# A nanobody against a Bacillus fibronectin type III domain

The starting design is a 114-residue nanobody (VHH) that sits across several strands and neighboring loops of its target, a fibronectin type III domain-containing protein from Bacillus.

Target sequence: MVHPAHLLPSAPQNLAYTATVDSVTVTWDPVDGATSYNVYRGVDKVFSETVTTPTYTATGLSADTQLTINVTAVNAAGESPMSEIVTRTAAS

Starting design: QVQLVESGGGLVQAGGSLRLSCAASGSLDNFIMAGWYRQAPGKQRELVAAIFKSGSIYYADSVKGRFTLSRDNAKNTVYLQMNSLKPEDTAVYYCNVILSGPYWGQGTQVTVSS

Predicted structure:
């Protein structure tokens, strides 16, 4: 069987989150073929971190505070489109 | 509030099998992630396997084909079947469930001898 040309990964799907008063944890479905994921924070989508599992935790946050999170999947061919979730820390 | 009780760890020869269980004191119906981490001495805790709300399952590359994650919804229990064990699998294994927040078990030791 001839191996096809490298394809970009699919964007992460089924983003979900949970929060404490000072943290949020985001999960997403694993993306087939992804070697890592890039996480971007805020409405300006500023790069935060590369992770190798389909989970990300932001800590040191203020209570009752909104944080927009975007996630991409990465493979040898490149980076997927972003998938966005809007999170909010718990009230004190 | 949920408590997680792990069982099934122990000493086993390389090539052997163990089944870890994680029983929750309450319903897991609203989980967003449930699974197992492990931590070997001097290493960072790593995600071994997890099931997500959609039913999708993640396995670390080092355990694919050898470990199988499953759930029993009626018993609020998550299992990790570990086959073809290697000395490199020696670690404390921690159950982790994310509901309204993260919950962790106390850990169960798995030791694989050559």
């Amino acid at each position: 069987m001839v191996h096809p040309a490298h394809l970009l990964p699919s964007a992460p799907q089924n983003l979900a989150y949970t929060a404490t008063v000072d943290s949020v944890t985001v999960t997403w479905d694993p993306v087939d073929g992804a070697t890592s994921y890039n996480v971007y924070r805020g409405v300006d989508k500023v790069f935060s971190e590369t992770v190798t599992t389909p989970t990300y935790t932001a800590t040191g946050l203020s209570a009752d505070t909104q944080l927009t999170i975007n996630v991409t999947a990465v493979n040898a061919a490149g980076e997927s489109p972003m998938s966005e979730i809007v999170t909010r820390t718990a009230a004190s | 509030q949920v408590q997680l009780v792990e069982s099934g760890g122990g000493l086993v020869q390389a090539g052997g099998s163990l089944r870890l269980s994680c029983a929750a004191s309450g319903s897991l119906d609203n989980f967003i992630m449930a699974g197992w981490y492990r931590q070997a001495p001097g290493k960072q805790r790593e995600l071994v396997a997890a099931i997500f709300k959609s039913g999708s399952i993640y396995y670390a590359d080092s355990v694919k084909g050898r470990f199988t994650l499953s759930r029993d919804n009626a018993k609020n229990t998550v299992y990790l079947q570990m086959n073809s064990l290697k000395p490199e699998d020696t670690a404390v294994y921690y159950c982790n469930v994310i509901l309204s927040g993260p919950y962790w078990g106390q850990g169960t030791q798995v030791t694989v001898s050559s």

Numbering runs sequentially along each chain, without an antibody scheme. In CDR1, Ile32 rests on the target's Ala16, Tyr17 and Thr18, and Met33 on its Thr27. CDR3 also reaches Thr18, through Ile98. In CDR2, Phe52 and Tyr58 together cover the target's Thr27, Pro30, Thr53 and Pro54, while Ser54 and Ser56 hydrogen bond to its Asp29. Framework Leu47 lies against the target's Thr53.

All structures and effects described here come from prediction, and none is measured. Each candidate is compared with the parent, the best design up to that point. Replacements are always in the binder.

## CDR1 on the strands and CDR2 on the loops

Replacing isoleucine 32 with alanine is predicted to diminish binding sharply. The CDR1 isoleucine spans the target's Ala16, Tyr17 and Thr18, whereas the candidate has no reliable pose. A lone methyl group probably cannot fill the same space.

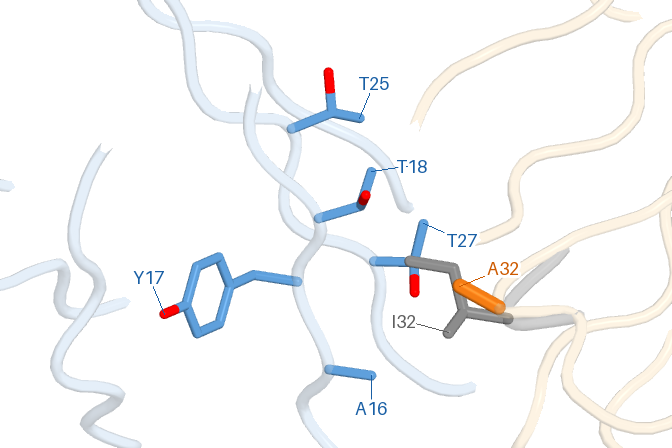
Isoleucine 32 to alanine, overlaid on the parent's pose near target Ala16, Tyr17 and Thr18, with the old side chain gray, the new one orange and target residues blue. Throughout, dashed lines are the polar contacts of just the one model drawn; some don't hold up in repeat predictions, and the text doesn't count them.

Serine 54 to lysine, in CDR2, gives what is expected to be a weaker binder. The serine's hydrogen bond to the target's Asp29 disappears, and the lysine only grazes its Asn14 and Leu15. Other contacts rearrange, with Ile32 leaving the target's Ala16. Despite its complementary charge, lysine seems too long to serve the nearby aspartate.

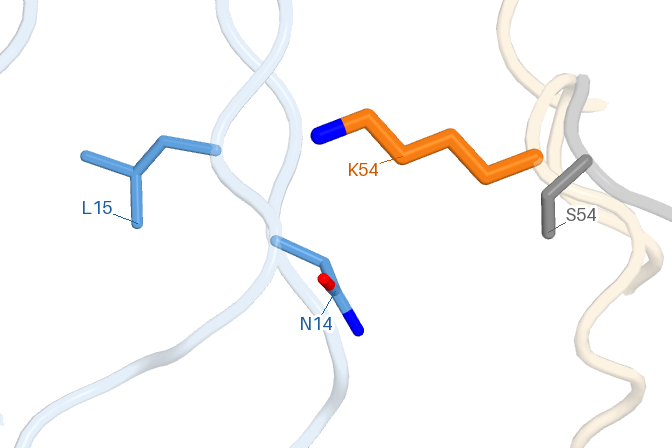
Serine 54 to lysine near target Asn14 and Leu15, with the parent overlaid on the new pose.

Tyrosine 58 to phenylalanine leaves predicted binding about unchanged, so the parent stays. The CDR2 ring keeps the target's Thr53 and Pro54 but no longer reaches Pro30. The hydroxyl appears to contribute little.

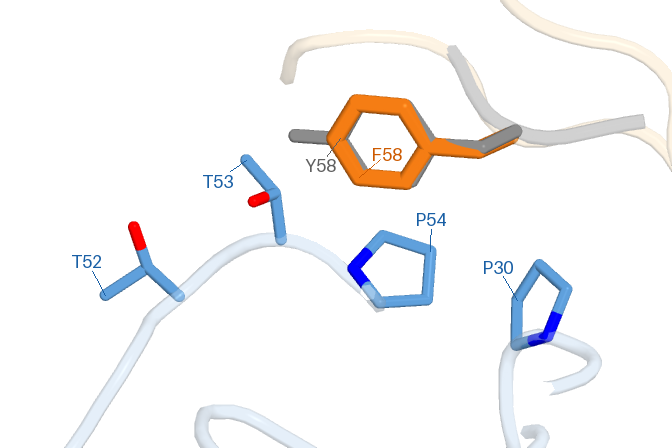
Tyrosine 58 to phenylalanine beside target Pro30, Thr53 and Pro54.

With methionine 33 changed to leucine, the candidate is expected to be a much weaker binder. Both residues contact the target's Thr27 from CDR1, but the binder's Tyr58 now loses the target's Thr53 and Pro54. Branched leucine may fit less readily than flexible methionine, disturbing the seating of CDR2.

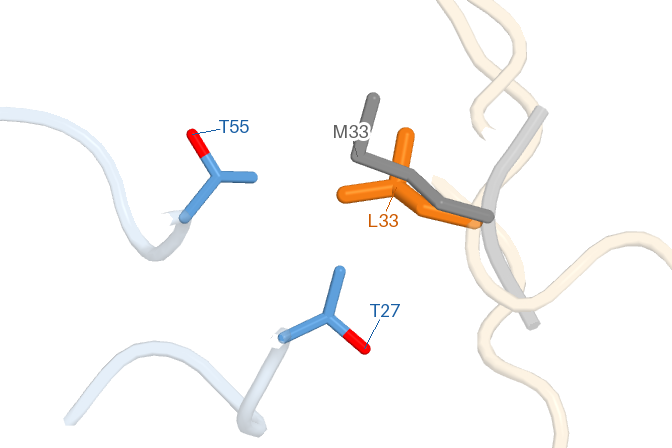
Methionine 33 to leucine beside target Thr27 and Thr55.

Isoleucine 32 to proline is predicted to diminish binding greatly. No dependable pose emerges to replace the one with isoleucine on the target's Ala16 to Thr18. Proline has less reach and constrains the backbone, and either could matter.

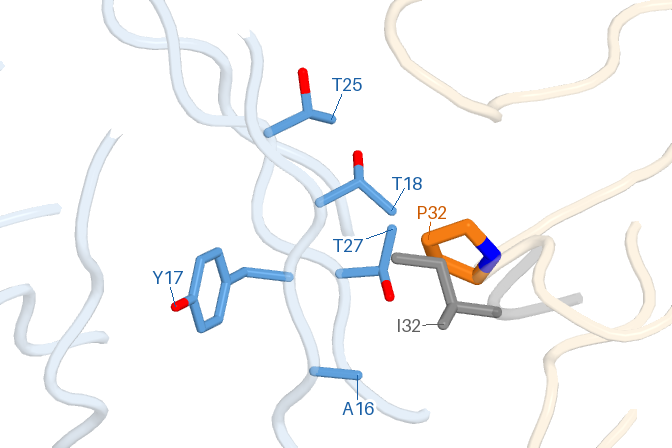
Isoleucine 32 to proline near target Ala16, Tyr17 and Thr18.

Changing tyrosine 58 to tryptophan is predicted to boost binding, and this candidate becomes the parent. The contacts are still the target's Pro30, Thr53 and Pro54. Aromatic faces pack well against proline rings, and the broader indole plausibly covers this loop patch more fully.

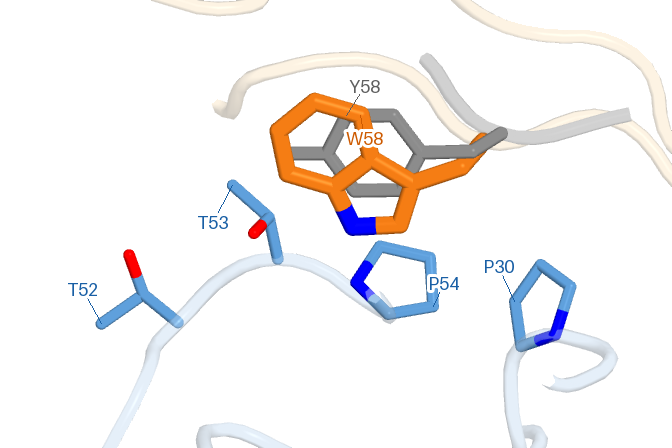
Tyrosine 58 to tryptophan beside target Pro30, Thr53 and Pro54.

## CDR3 at Thr18 and the surrounding contacts

One candidate combines leucine 28 to isoleucine, lysine 53 to arginine, isoleucine 57 to leucine and glycine 101 to glutamate. It is expected to be a stronger binder, and all four replacements carry forward. Binder positions 28 and 53 make no lasting target contact in either form, and 57 still only brushes the target's Pro30, which Ser56 stops packing against. In CDR3, Glu101 makes a backbone hydrogen bond with the target's Thr18, which glycine merely skimmed. That bond may help, but no single replacement can be credited.

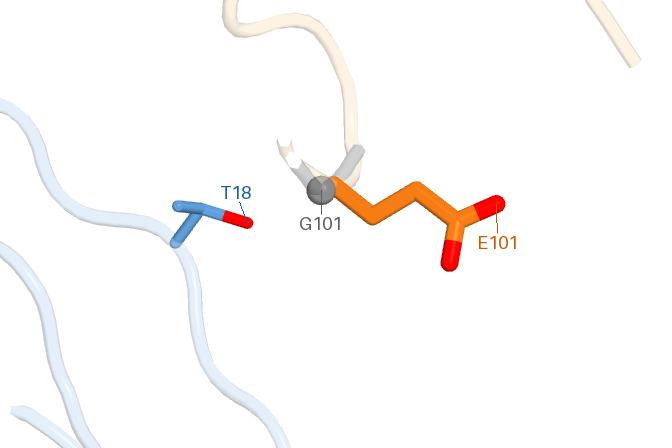
Glycine 101 to glutamate beside target Thr18.

Glutamate 101 to leucine has essentially no predicted effect on binding, and glutamate stays. The backbone hydrogen bond gives way to faint contact with the target's Thr18 and Ala19. Neither that bond nor the negative charge seems essential.

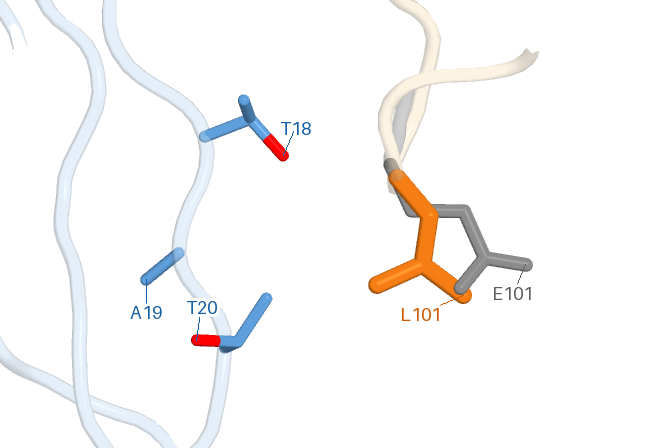
Glutamate 101 to leucine beside target Thr18, Ala19 and Thr20.

Together, aspartate 29 to serine, isoleucine 32 to proline, serine 100 to aspartate and glutamate 101 to glycine are predicted to diminish binding severely. Binder position 29 stays out of steady contact. Pro32 retains only the target's Ala16, and CDR3 positions 100 and 101 both lose their backbone hydrogen bonds to its Thr18. Proline is a likely contributor, given its effect alone, though the CDR3 losses may add to it.

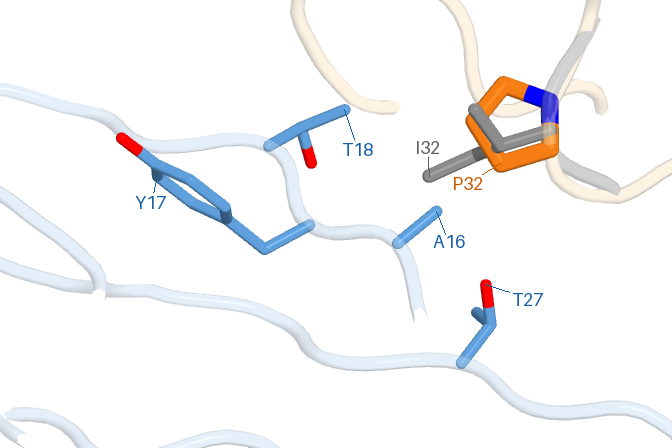
Isoleucine 32 to proline beside target Ala16, Tyr17 and Thr18.

A candidate carrying isoleucine 32 to arginine, serine 54 to aspartate, serine 56 to glutamate and serine 100 to glycine is expected to be a far weaker binder. It finds no convincing pose, so its contacts cannot be read. The parent's two CDR2 serines sit by the target's Asp29, which could repel acidic replacements, and the nonpolar side chain at 32 is gone too. These effects cannot be separated.

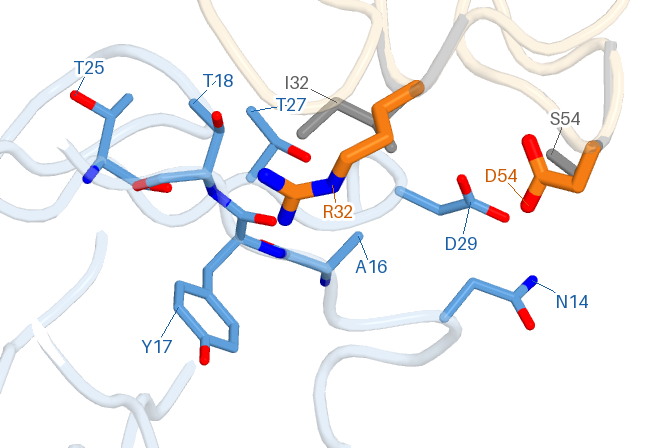
Isoleucine 32 to arginine and serine 54 to aspartate, overlaid on the parent's pose near target Ala16, Tyr17, Thr18 and Asp29.

## The nonpolar contacts of CDR1 and CDR2

Isoleucine 32 to valine is predicted to diminish binding steeply. One carbon smaller, valine only brushes the target's Ala16 and Thr27 instead of packing along Ala16 to Thr18. The binder's Met33 also loses the target's Thr27 and Thr55, and Ser100 its hydrogen bond to Thr18. Isoleucine's full length may help seat the neighboring contacts.

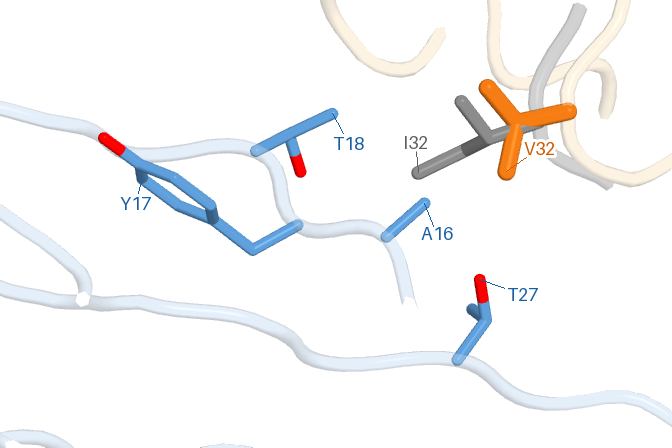
Isoleucine 32 to valine beside target Ala16, Tyr17, Thr18 and Thr27.

A much weaker binder is expected from tryptophan 58 to leucine. Leucine keeps the target's Pro30 and Pro54 but misses its Thr53. The binder's Tyr37 picks up that threonine, yet Ile32 and Met33 both lose strand contacts. Since tyrosine and phenylalanine are tolerated at 58, the position appears to need a flat ring as well as hydrophobicity.

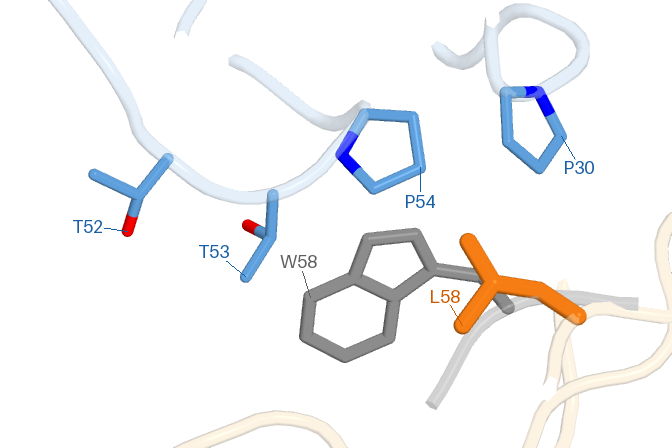
Tryptophan 58 to leucine beside target Pro30, Thr53 and Pro54.

When phenylalanine 52 becomes proline, the change is predicted to diminish binding. The CDR2 phenyl ring bridges the target's Thr27, Pro30 and Pro54, while proline hardly reaches even its Asp29. The nanobody shifts, and Ile32 and Met33 each give up a contact. The ring probably steadies the binder between strand and loops.

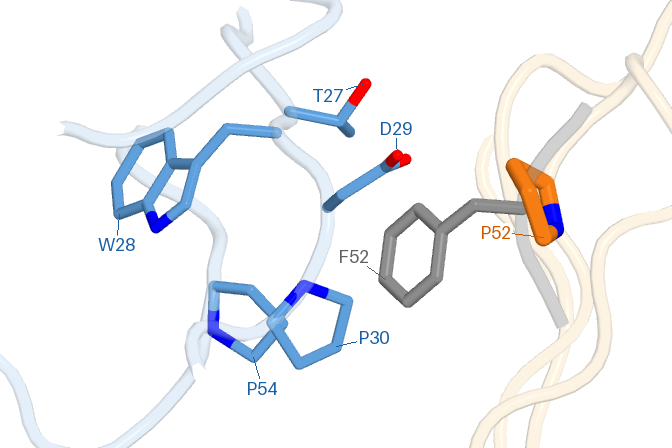
Phenylalanine 52 to proline near target Thr27, Asp29, Pro30 and Pro54.

The combination of isoleucine 32 to valine, serine 54 to threonine, leucine 57 to asparagine and leucine 99 to glutamine is predicted to diminish binding greatly. No trustworthy pose is found. In the parent, Ser54 bonds to the target's Asp29, while Leu57 and Leu99 only skim its Pro30 and Thr18, respectively. Valine at 32 is costly alone and could suffice as an explanation, so little is learned about the others.

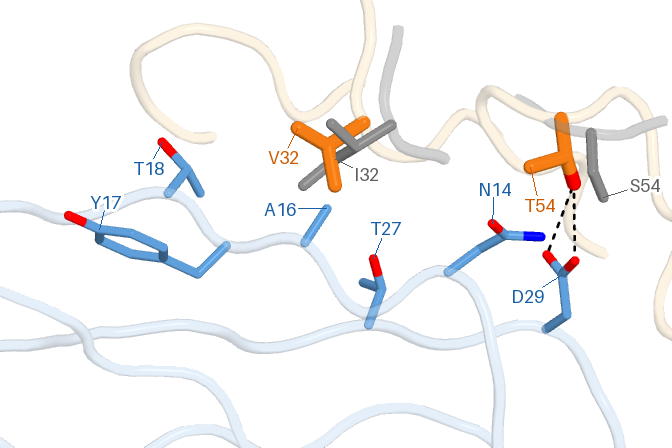
Isoleucine 32 to valine and serine 54 to threonine near target Ala16, Tyr17, Thr18 and Asp29.

## The strand from Ala16 to Thr20 and the Asp29 loop

Isoleucine 98 to leucine yields what is expected to be a stronger binder, and it becomes the parent. Both isomers rest on the target's Thr18, but the rest of CDR3 engages more. Ser100 gains a backbone-to-backbone hydrogen bond with the target's Ala19, and Pro102 settles on its Thr18 and Thr20. In CDR2, Ser56 loosens from the target's Asp29. Moving the side-chain branch away from the backbone may let CDR3 lie closer along the strand.

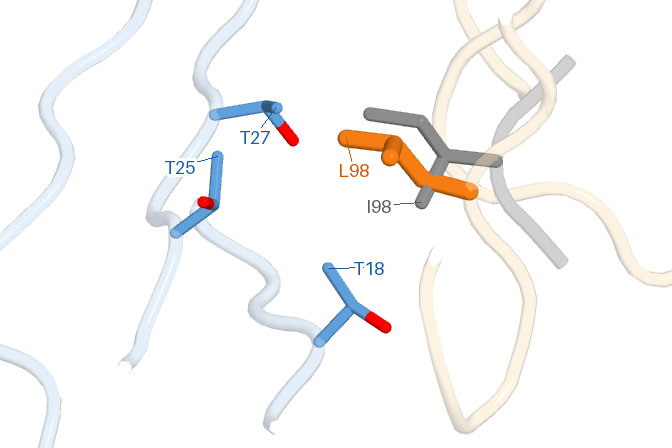
Isoleucine 98 to leucine beside target Thr18, Thr25 and Thr27.

Isoleucine 32 to leucine is predicted to diminish binding by a wide margin. Leucine contacts the target's Ala16 and Tyr17, just as isoleucine does in this parent, but Ser100 loses its bond to the target's Ala19. That alone scarcely explains so large an effect. Taken with the valine result, it suggests that both size and branching matter at 32.

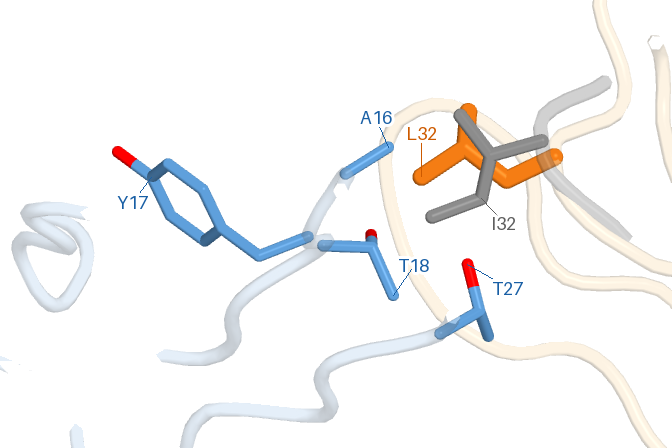
Isoleucine 32 to leucine beside target Ala16, Tyr17 and Thr18.

Predicted binding holds steady with serine 56 to asparagine, which is not carried forward. The serine lightly touches the target's Asp29 and Pro30, and the longer amide reaches Asp29 with a hydrogen bond. Such a bond may do little more than replace one with water.

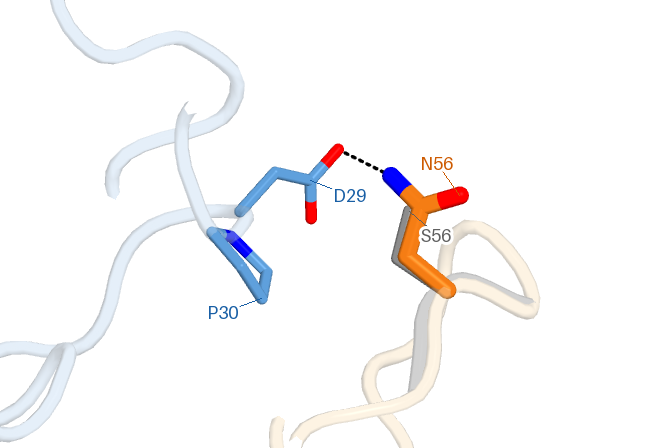
Serine 56 to asparagine beside target Asp29 and Pro30.

Glutamate 101 to aspartate is expected to give an equally strong binder, and the parent is retained. The backbone hydrogen bond with the target's Thr18 persists. As with leucine here, the side chain's identity seems to matter little.

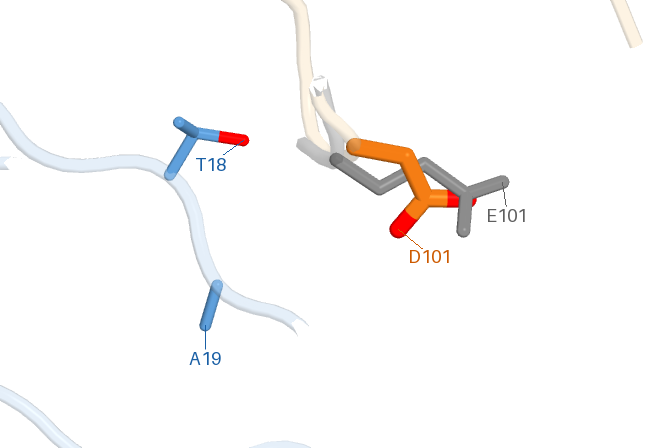
Glutamate 101 to aspartate beside target Thr18 and Ala19.

Combining isoleucine 32 to arginine, serine 56 to lysine, glutamate 101 to aspartate and proline 102 to alanine is predicted to diminish binding. Arg32 keeps the target's Ala16 and Tyr17 and hydrogen bonds to the Tyr17 backbone, Lys56 lies against its Asp29 and Pro30, and the binder's Arg53 reaches its Leu15 and Ala16. CDR3, however, comes loose: Ala102 makes no lasting contact, Leu98 leaves the target's Thr18, and positions 100 and 101 lose their bonds to it. Those losses seem to outweigh the gains. Aspartate at 101 is neutral alone, but the other replacements cannot be told apart.

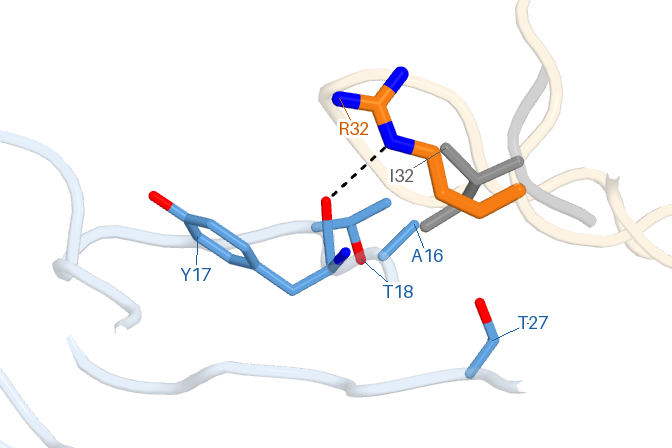
Isoleucine 32 to arginine beside target Ala16, Tyr17 and Thr18.

## The resulting interface

The best design overall is the candidate that introduces Leu98, which also inherits Ile28, Arg53, Leu57, Trp58 and Glu101. It is expected to be a much stronger binder than the starting design, and its interface is predicted with confidence.

Final design: QVQLVESGGGLVQAGGSLRLSCAASGSIDNFIMAGWYRQAPGKQRELVAAIFRSGSLWYADSVKGRFTLSRDNAKNTVYLQMNSLKPEDTAVYYCNVLLSEPYWGQGTQVTVSS

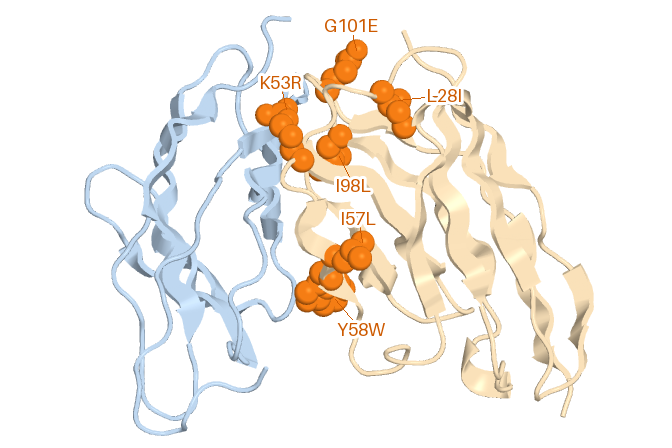
The whole final complex, with the target pale blue, the binder pale orange and side chains that differ from the start as orange spheres.

On the target's strands, the predictions favor closely fitted nonpolar side chains. Isoleucine at binder position 32 suits Ala16 and Tyr17, and even valine or leucine there costs a great deal. Methionine at 33 is preferred to leucine over Thr27 and Thr55. Leucine at 98 and proline at 102 pack on Thr18, while residues 99 to 101 follow the strand through backbone hydrogen bonds to Thr18 and Ala19. The side chain at 101 can vary.

Over the target's loops, the predictions favor aromatic rings: phenylalanine at binder position 52 and, best of those tried, tryptophan at 58, covering Pro30, Thr53 and Pro54 with support from framework Leu47. A small hydrogen-bond donor, serine at binder position 54, suits the target's Asp29, while an extra bond from 56 brings no predicted gain. They argue against reshaping position 32, removing either ring, placing a long lysine at 54, or trading CDR3's hold on the strand for polar contacts elsewhere.